Minibinder vs. the Planctomycetota DMP19 C-terminal domain-containing protein: an edit-by-edit walkthrough

The target is a DNA mimic protein DMP19 C-terminal domain-containing protein from Planctomycetota.

Target: MLDYYEQLEPYSVTAESKLAEFGGEDTDVRLLAEPYRTVAIVFAAQGVIDNGGLTYFFEADFPTSPPYSLFSDAYRRIGMRAAADAIDDAAASFGLDRPEADARFRREFMNSQFGTEEGESKLDIQWNDCICGDKSVWKSLYTWVMANGG

Starting minibinder: SRIRRIKRYLIKQMKRLSSMPEDDLDSLEKRKLEFFKENADEVREIFKRIDDLDDDDDDDDDLDELEEKIVSLRRRFYESSSPVVWLRRLR

Predicted structure:
Amino acid sequence: MLDYYEQLEPYSVTAESKLAEFGGEDTDVRLLAEPYRTVAIVFAAQGVIDNGGLTYFFEADFPTSPPYSLFSDAYRRIGMRAAADAIDDAAASFGLDRPEADARFRREFMNSQFGTEEGESKLDIQWNDCICGDKSVWKSLYTWVMANGG
Amino acid sequence: SRIRRIKRYLIKQMKRLSSMPEDDLDSLEKRKLEFFKENADEVREIFKRIDDLDDDDDDDDDLDELEEKIVSLRRRFYESSSPVVWLRRLR
């Protein structure tokens, strides 16, 4: 079996090196040229989601506070439509125009809606189960990278 | 609660990875499993403390300490398996 994550690691390392050239962790990922931009976005998002689901993802403050469509567009671009839809749906559930700009609201909302056992189960069924731990993302990303300048 | 939520996600990963034949694990999955093996005593201690929580009024400082420990464990688990640190604040 091909190890898609291992094959992607050089692209992730290169993306990180390029971000460091632009100013490091505070850099707008959109400055990266493809395929490195999409690799950086998916590696960051999937890494967080694998470890704590969308609640962890929404706890994070990404540099420059990009709209959550940055992430869903990347997942959709590589062919992960269900994951992209889940990110869009979960981001819309905040009921804010710009949920990315209000970290305190996001934390309070996640705790109030999903802090109970019932809320966590609903979150899993509705959104997390199609993203969290899904290693098919690495095959999809690798295939996309090879088709787009890799 | 946040403490129980984080524990649940970590257990889910531990069980999934531990149940897979070694030949089916990719390099990312192997790295994650190694993290749990290398930190097994700490993981067991934290999870036991969480399991021993009851509805009795626990000291707020003790709950804050326990939350800090499991949040740190989650962050370290993420860091053990991700070469890209494009995050301003990860908790």
């Amino acid at each position: 079996m091909l190890d898609y994550y291992e094959q992607l690691e050089p692209y992730s390392v290169t993306a990180e090196s390029k971000l460091a050239e632009f100013g490091g962790e505070d850099t707008d990922v959109r400055l990266l040229a493809e395929p490195y931009r999409t690799v950086a976005i998916v590696f960051a998002a999937q890494g967080v989601i694998d470890n704590g689901g969308l609640t962890y993802f929404f706890e994070a403050d990404f540099p420059t506070s990009p709209p959550y469509s940055l992430f869903s567009d990347a997942y959709r671009r590589i062919g992960m439509r269900a994951a992209a839809d889940a990110i869009d749906d979960a981001a819309a559930s905040f009921g804010l125009d710009r949920p990315e700009a209000d970290a305190r609201f996001r934390r309070e909302f996640m705790n109030s809606q999903f802090g109970t056992e019932e809320g966590e189960s609903k979150l899993d069924i509705q959104w997390n189960d199609c993203i969290c731990g899904d290693k098919s993302v690495w095959k999809s990303l690798y295939t996309w990278v090879m088709a787009n300048g890799g | 609660s946040r403490i129980r939520r984080i524990k649940r996600y970590l257990i889910k990963q531990m069980k999934r990875l531990s149940s897979m034949p070694e030949d089916d694990l990719d390099s990312l999955e192997k790295r994650k499993l190694e993290f749990f093996k290398e930190n097994a005593d700490e993981v067991r201690e934290i999870f036991k403390r969480i399991d021993d929580l009851d509805d009795d009024d626990d000291d707020d400082d003790d709950l804050d300490e326990l939350e800090e420990k499991i949040v740190s464990l989650r962050r370290r688990f993420y860091e053990s398996s991700s070469p890209v640190v494009w995050l301003r604040r990860l908790r």

Structures and outcomes here are all computed, none measured: each verdict on binding is a prediction resting on a score of the modelled interface.

1. S81D/V84A/L90E goes onto the starting design, and the grip of this variant on the target is predicted to loosen. Ser81, late in helix 3, gives a backbone H-bond to the target's Tyr5; Asp81 only grazes Tyr5 and Asn51. In the C-terminal loop, Val84 packs on the target's Ser12 and Phe43, while Ala84 has no steady contact, probably because it is too small to fill the space. Glu90 keeps Leu90's packing on Tyr56 and adds an H-bond to it. The three edits can't be separated, and the starting design stays the current lead.

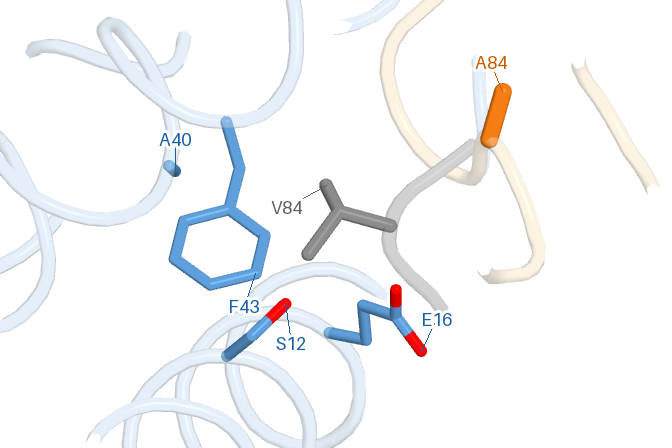
Close-up of V84A, with the old side chain in gray, the new one in orange and the target's Ser12, Glu16, Ala40 and Phe43 in blue. In every panel, a dashed line is a polar contact in that particular model; the discussion ignores those that don't recur across predictions.

2. With R5T/R31V/R74V, predicted binding strength is lower than for the current lead. Arg5 (helix 1) and Arg74 (helix 3) both form salt bridges with the target's Glu59, and Arg31 (helix 2) forms one with Glu9. Thr5 still packs on Thr55 and gains an H-bond to Glu120, Val74 packs on Asn51 and Tyr56, and Val31 touches nothing steadily. The likely problem is charge: three positive side chains facing acidic residues are gone at once. None of these edits is kept.

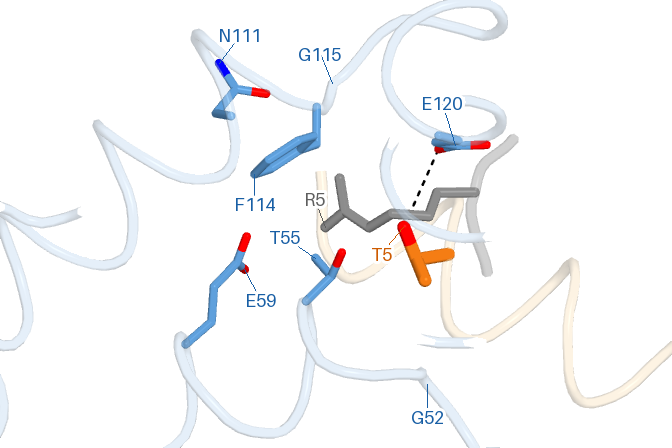
Close-up of R5T, with the target's Thr55, Glu59 and Glu120 among the residues drawn.

3. For R2Y/R74F/V84L, recognition of the target is predicted to be poorer. Arg2, near the start of helix 1, has a salt bridge with the target's Glu59, where Tyr2 makes only marginal contact. Phe74 packs on Asn51 and Tyr56 but also gives up a bridge to Glu59. Leu84 actually packs more widely than Val84, on Glu16, Ala40, Phe43 and Ala44. A fair inference is that the extra greasy contact doesn't repay the two lost charge pairs. The lead is unchanged.

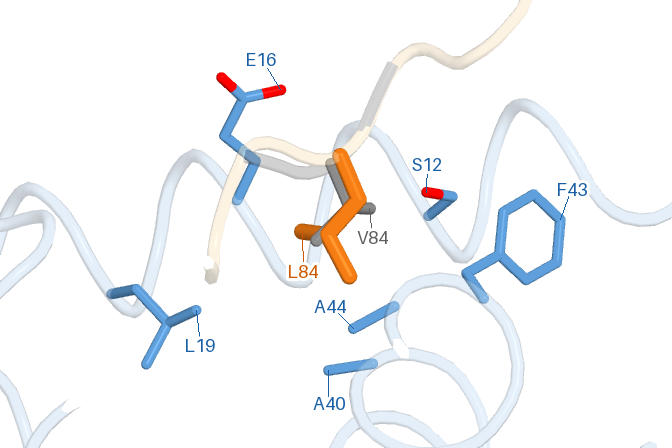
Close-up of V84L, with the target's Glu16, Ala40, Phe43 and Ala44 among the residues drawn.

4. After R88M, a single edit, the binder is expected to show parity in affinity with the current lead. Arg88 sits in the C-terminal loop, sharing a backbone-backbone H-bond with the target's Asp61 and packing on Pro63. Met88 loses both but packs on Ala60, Asp61 and Phe62. Nonpolar contact may simply make up for what goes missing. The lead keeps Arg88.

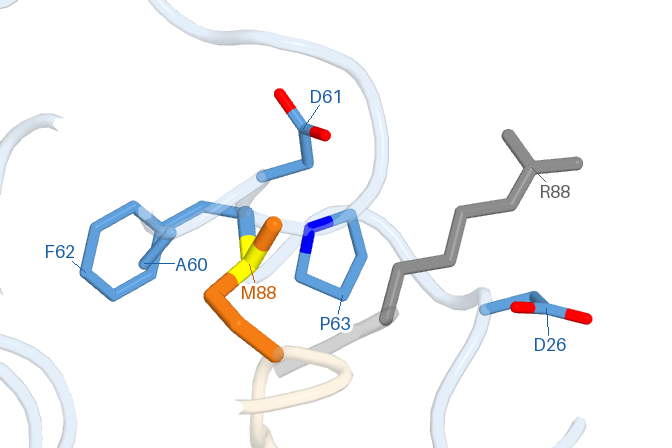
Close-up of R88M, with the target's Ala60, Asp61, Phe62 and Pro63 among the residues drawn.

5. In terms of binding, R8L/Q13E/S27Q is a predicted step backward from the current lead. On helix 1, Arg8 has a salt bridge with the target's Glu120, and the Gln13 side chain H-bonds to the backbone of Asp50; Leu8 and Glu13 have no steady contact. Gln27, at the start of helix 2, keeps the backbone H-bond to Asp3 but loses the side-chain one. Leucine can't pair with an acid, and a glutamate near Asp50 probably meets repulsion. The lead stands.

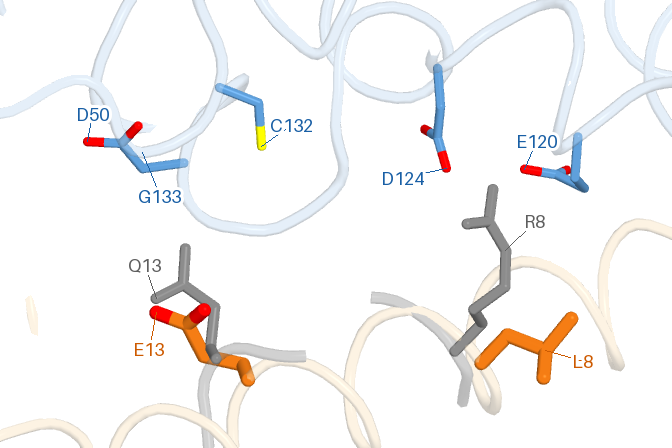
Close-up of R8L and Q13E, with the target's Asp50, Glu120 and Asp124 among the residues drawn.

6. The grip of the Y9F/R74Q/R88P variant is predicted to tighten, so all three edits are carried forward as the current lead. Tyr9 (helix 1) packs on the target's Asn51, Gly52 and Gly53; Phe9 packs on Asp50, Asn51, Gly52 and Cys132. Gln74 gives up the salt bridge with Glu59, but its side chain H-bonds to the backbone of Asn51 and it still packs on Tyr56. Pro88 trades Arg88's contacts for packing on Val48, Ala60 and Phe62. Nearby, Val85 now packs on Ala40 and Phe43. Better nonpolar packing is a plausible reason, but the credit can't be divided.

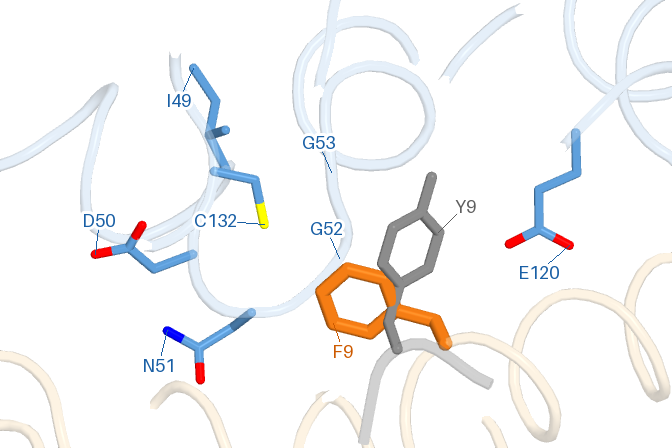
Close-up of Y9F, with the target's Asp50, Asn51, Gly52 and Cys132 among the residues drawn.

7. Binding strength for R2G/D24E/K32Y is predicted to be level with the current lead. In this lead, Arg2 only brushes the target's Glu59 and Asn111, so Gly2 has little to lose. Glu24, in the loop before helix 2, keeps the backbone H-bond to Lys135. Tyr32 (helix 2) just grazes Asn51, where Lys32 had an H-bond, though Gln13 regains its H-bond to the backbone of Asp50. The edits are not adopted.

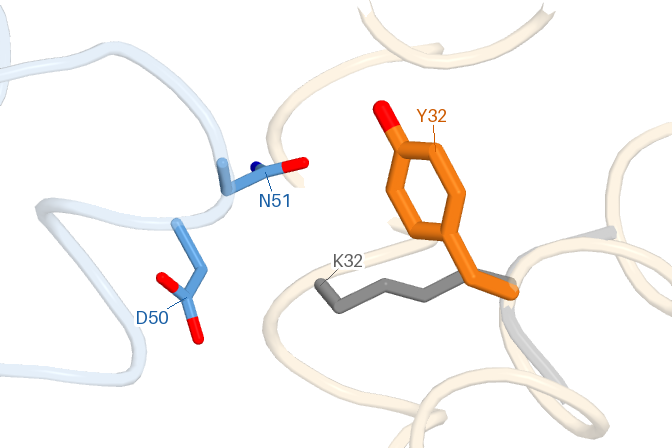
Close-up of K32Y, with the target's Asp50 and Asn51 drawn.

8. In the R2Q/E29D/P88W variant, recognition of the target is predicted to be poorer. Gln2 still only brushes Glu59, and Asp29 (helix 2) keeps both the packing and the salt bridge that Glu29 has with the target's Lys135. The visible change is at 88: Trp88 packs on Phe62 and Pro63 but leaves Val48 and Ala60, which Pro88 covers. Its bulk may suit this spot less well, though the edits came together. The lead stays put.

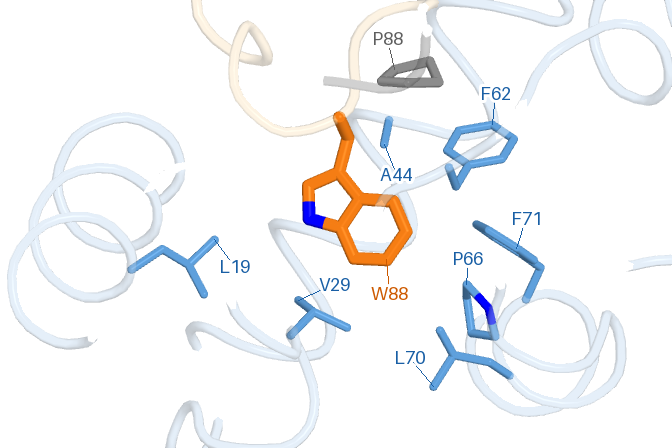
Close-up of P88W, with the target's Phe62, Pro66 and Phe71 among the residues drawn.

9. After S27A/R49E/P83R, the binder is expected to lose affinity relative to the current lead. Ala27 keeps the backbone H-bond to the target's Asp3 but not the side-chain one, and residue 49 (helix 2) touches nothing steadily either way. Pro83, opening the C-terminal loop, packs on Tyr5 and Phe43. Arg83 looks richer on paper, with a salt bridge to Glu16, an H-bond to Ser12 and a backbone H-bond to Tyr5. The contacts don't really explain this result. Nothing is carried forward.

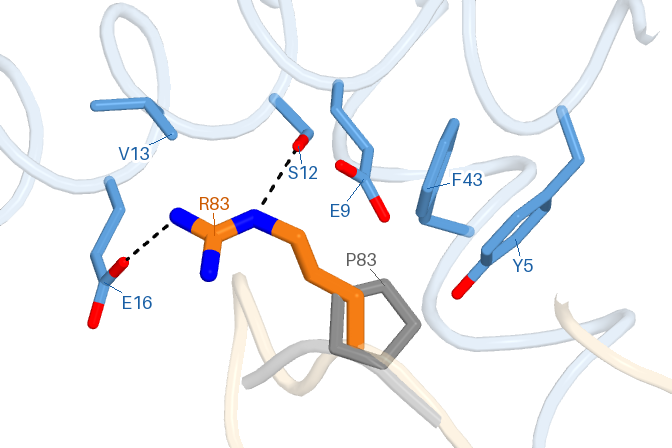
Close-up of P83R, with the target's Tyr5, Ser12, Glu16 and Phe43 among the residues drawn.

10. In terms of binding, R5M/D26P/Q74N is a predicted step backward from the current lead. Arg5 has a salt bridge with the target's Glu59 plus an H-bond to and packing on Thr55; Met5 packs only on Gly52. Pro26, in the loop before helix 2, removes a negative charge sitting close to Asp3. Asn74 keeps the side-chain H-bond to the backbone of Asn51 but no longer packs on Tyr56, probably because it is shorter than Gln74. The lead is unchanged.

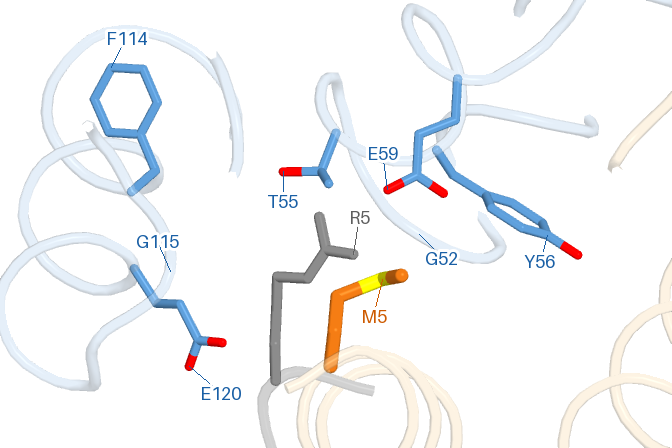
Close-up of R5M, with the target's Gly52, Thr55 and Glu59 among the residues drawn.

11. The grip of the L25W/D26S/R75Q variant is predicted to loosen badly, by a large margin. Yet the contacts hardly show it. Leu25 only brushed the target's Lys135, and Trp25 finds no steady contact. Ser26 lightly touches Asp3 and Lys135, and residue 75 (helix 3) grazes Tyr56 before and after. Some H-bonds even appear elsewhere, so the size of the drop remains unexplained. The lead holds.

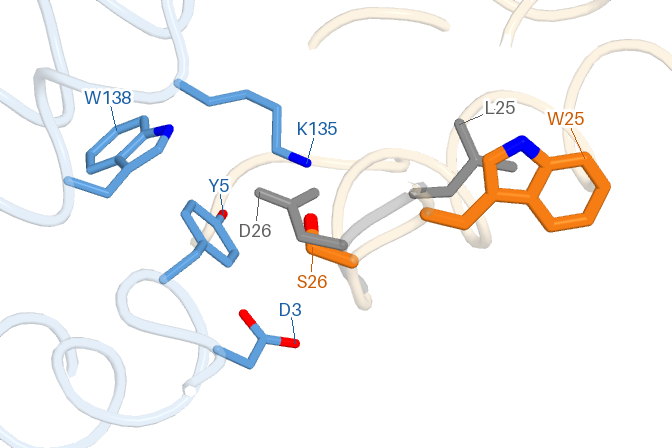
Close-up of D26S and L25W, with the target's Asp3, Tyr5, Lys135 and Trp138 drawn.

12. S27N, alone, gives a predicted binding strength level with the current lead. Ser27 H-bonds to the target's Asp3 through both backbone and side chain. Asn27 keeps the backbone bond and points its side-chain H-bond at Glu6 instead. One polar partner replaces another, which fits the flat result. The lead keeps Ser27.

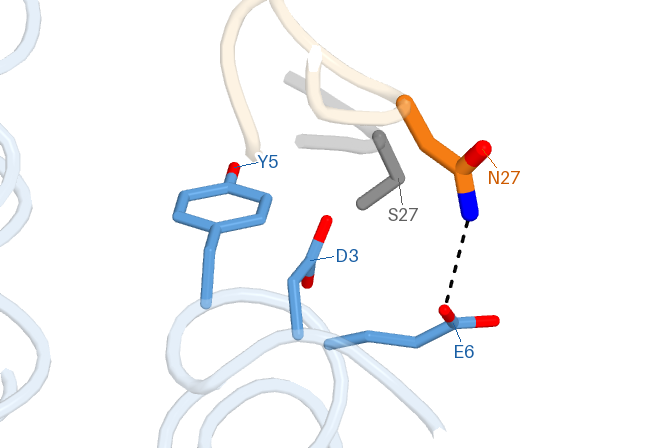
Close-up of S27N, with the target's Asp3, Tyr5 and Glu6 drawn.

13. With R91Q, recognition of the target is predicted to stay intact. Arg91, the last residue, packs on the target's Arg107 despite the matching charge. Gln91 drops that contact and just brushes Glu59. Losing packing and losing repulsion may roughly cancel. The edit is not carried forward.

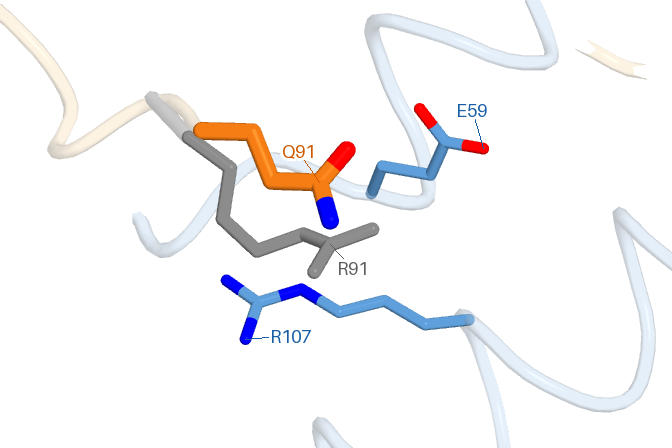
Close-up of R91Q, with the target's Glu59 and Arg107 drawn.

14. After L28P, another single edit, the binder is expected to gain affinity over the current lead, and Pro28 is carried forward. Leu28, early in helix 2, packs on the target's Tyr5 and Trp138; Pro28 keeps only Tyr5. Nearby, Asp26 now packs on Lys135, and the Lys32 side chain H-bonds to the backbone of Asp50 rather than to Asn51. The gain belongs to this edit, but these contacts don't clearly say why.

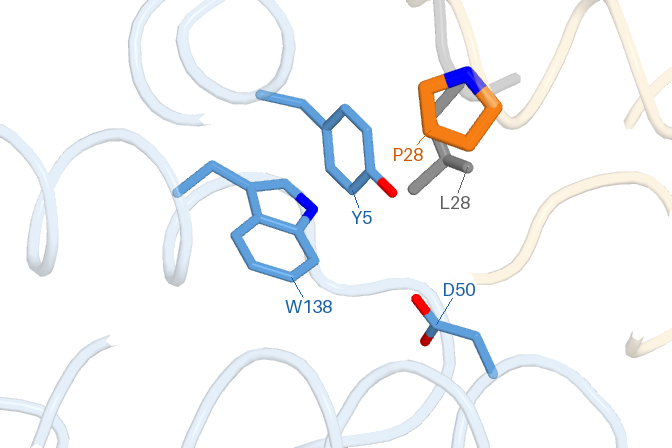
Close-up of L28P, with the target's Tyr5, Asp50 and Trp138 drawn.

15. In terms of binding, F9L/Y78F/L87Y is predicted to be a large step backward from the current lead. Leu9 packs only on the target's Gly52, losing Asn51 and Cys132. Phe78 (helix 3) packs on Gly47, Val48 and Asn51 just as Tyr78 does, and Tyr87 brushes Pro63 as Leu87 did. The H-bonds from Lys32 and Gln74 to the target's backbone also vanish. Losing the aromatic ring at 9 is a reasonable suspect, but not an isolated one.

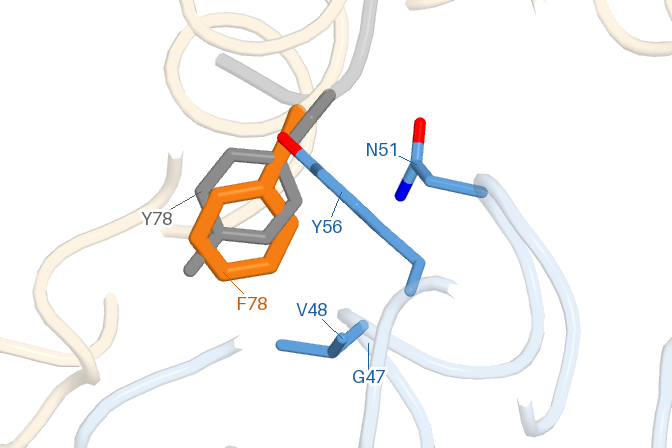
Close-up of Y78F, with the target's Gly47, Val48, Asn51 and Tyr56 drawn.

The best design overall is therefore the step 14 lead, the start plus Y9F/R74Q/R88P and L28P, predicted to bind far better than the start.

Final design: SRIRRIKRFLIKQMKRLSSMPEDDLDSPEKRKLEFFKENADEVREIFKRIDDLDDDDDDDDDLDELEEKIVSLQRRFYESSSPVVWLPRLR

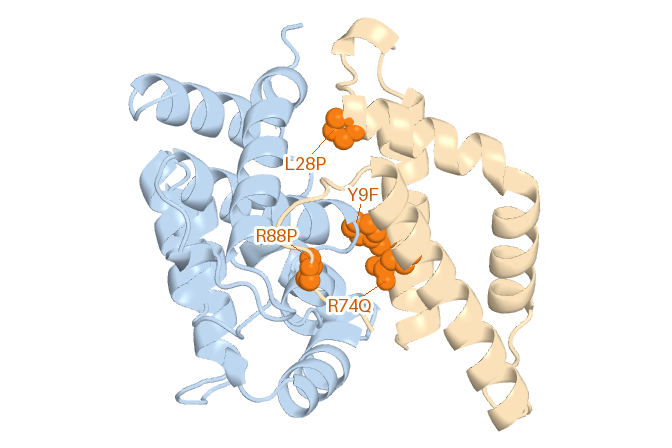
The whole final complex, with the target in pale blue, the binder in pale orange and the side chains that differ from the start as orange spheres.

So what does this target want from a binder? The predictions favor a nonpolar C-terminal loop. Trp86, never varied, is buried among the target's Leu19, Val29, Ile41, Phe62, Pro63 and Phe71, with Val85 beside it on Ala40 and Phe43. At 88, compact Pro sits in the best design, Met held level with Arg, and Trp appeared only in a losing set.

Helix 1 faces acidic residues, so keep Arg5 and Arg8 toward Glu59 and Glu120; every set that replaced either one lost. Arg2 looks more negotiable, since Gly2 was tolerated in one set. Position 9 seems to want an aromatic, with Phe in the best design. At 74, Gln both H-bonds and packs, while the sets with Val, Phe or Asn all lost.

On helix 2, Pro28 is the one gain pinned to a single edit. Glu29 suits the target's Lys135, and position 27 accepts Ser or Asn.

Avoid stripping positive charge from helix 1, adding negative charge near Asp50, or judging an edit by its contact list alone: Arg83 gained contacts in a set that still lost. Most losing edits came in groups, so treat those warnings as leads rather than rules.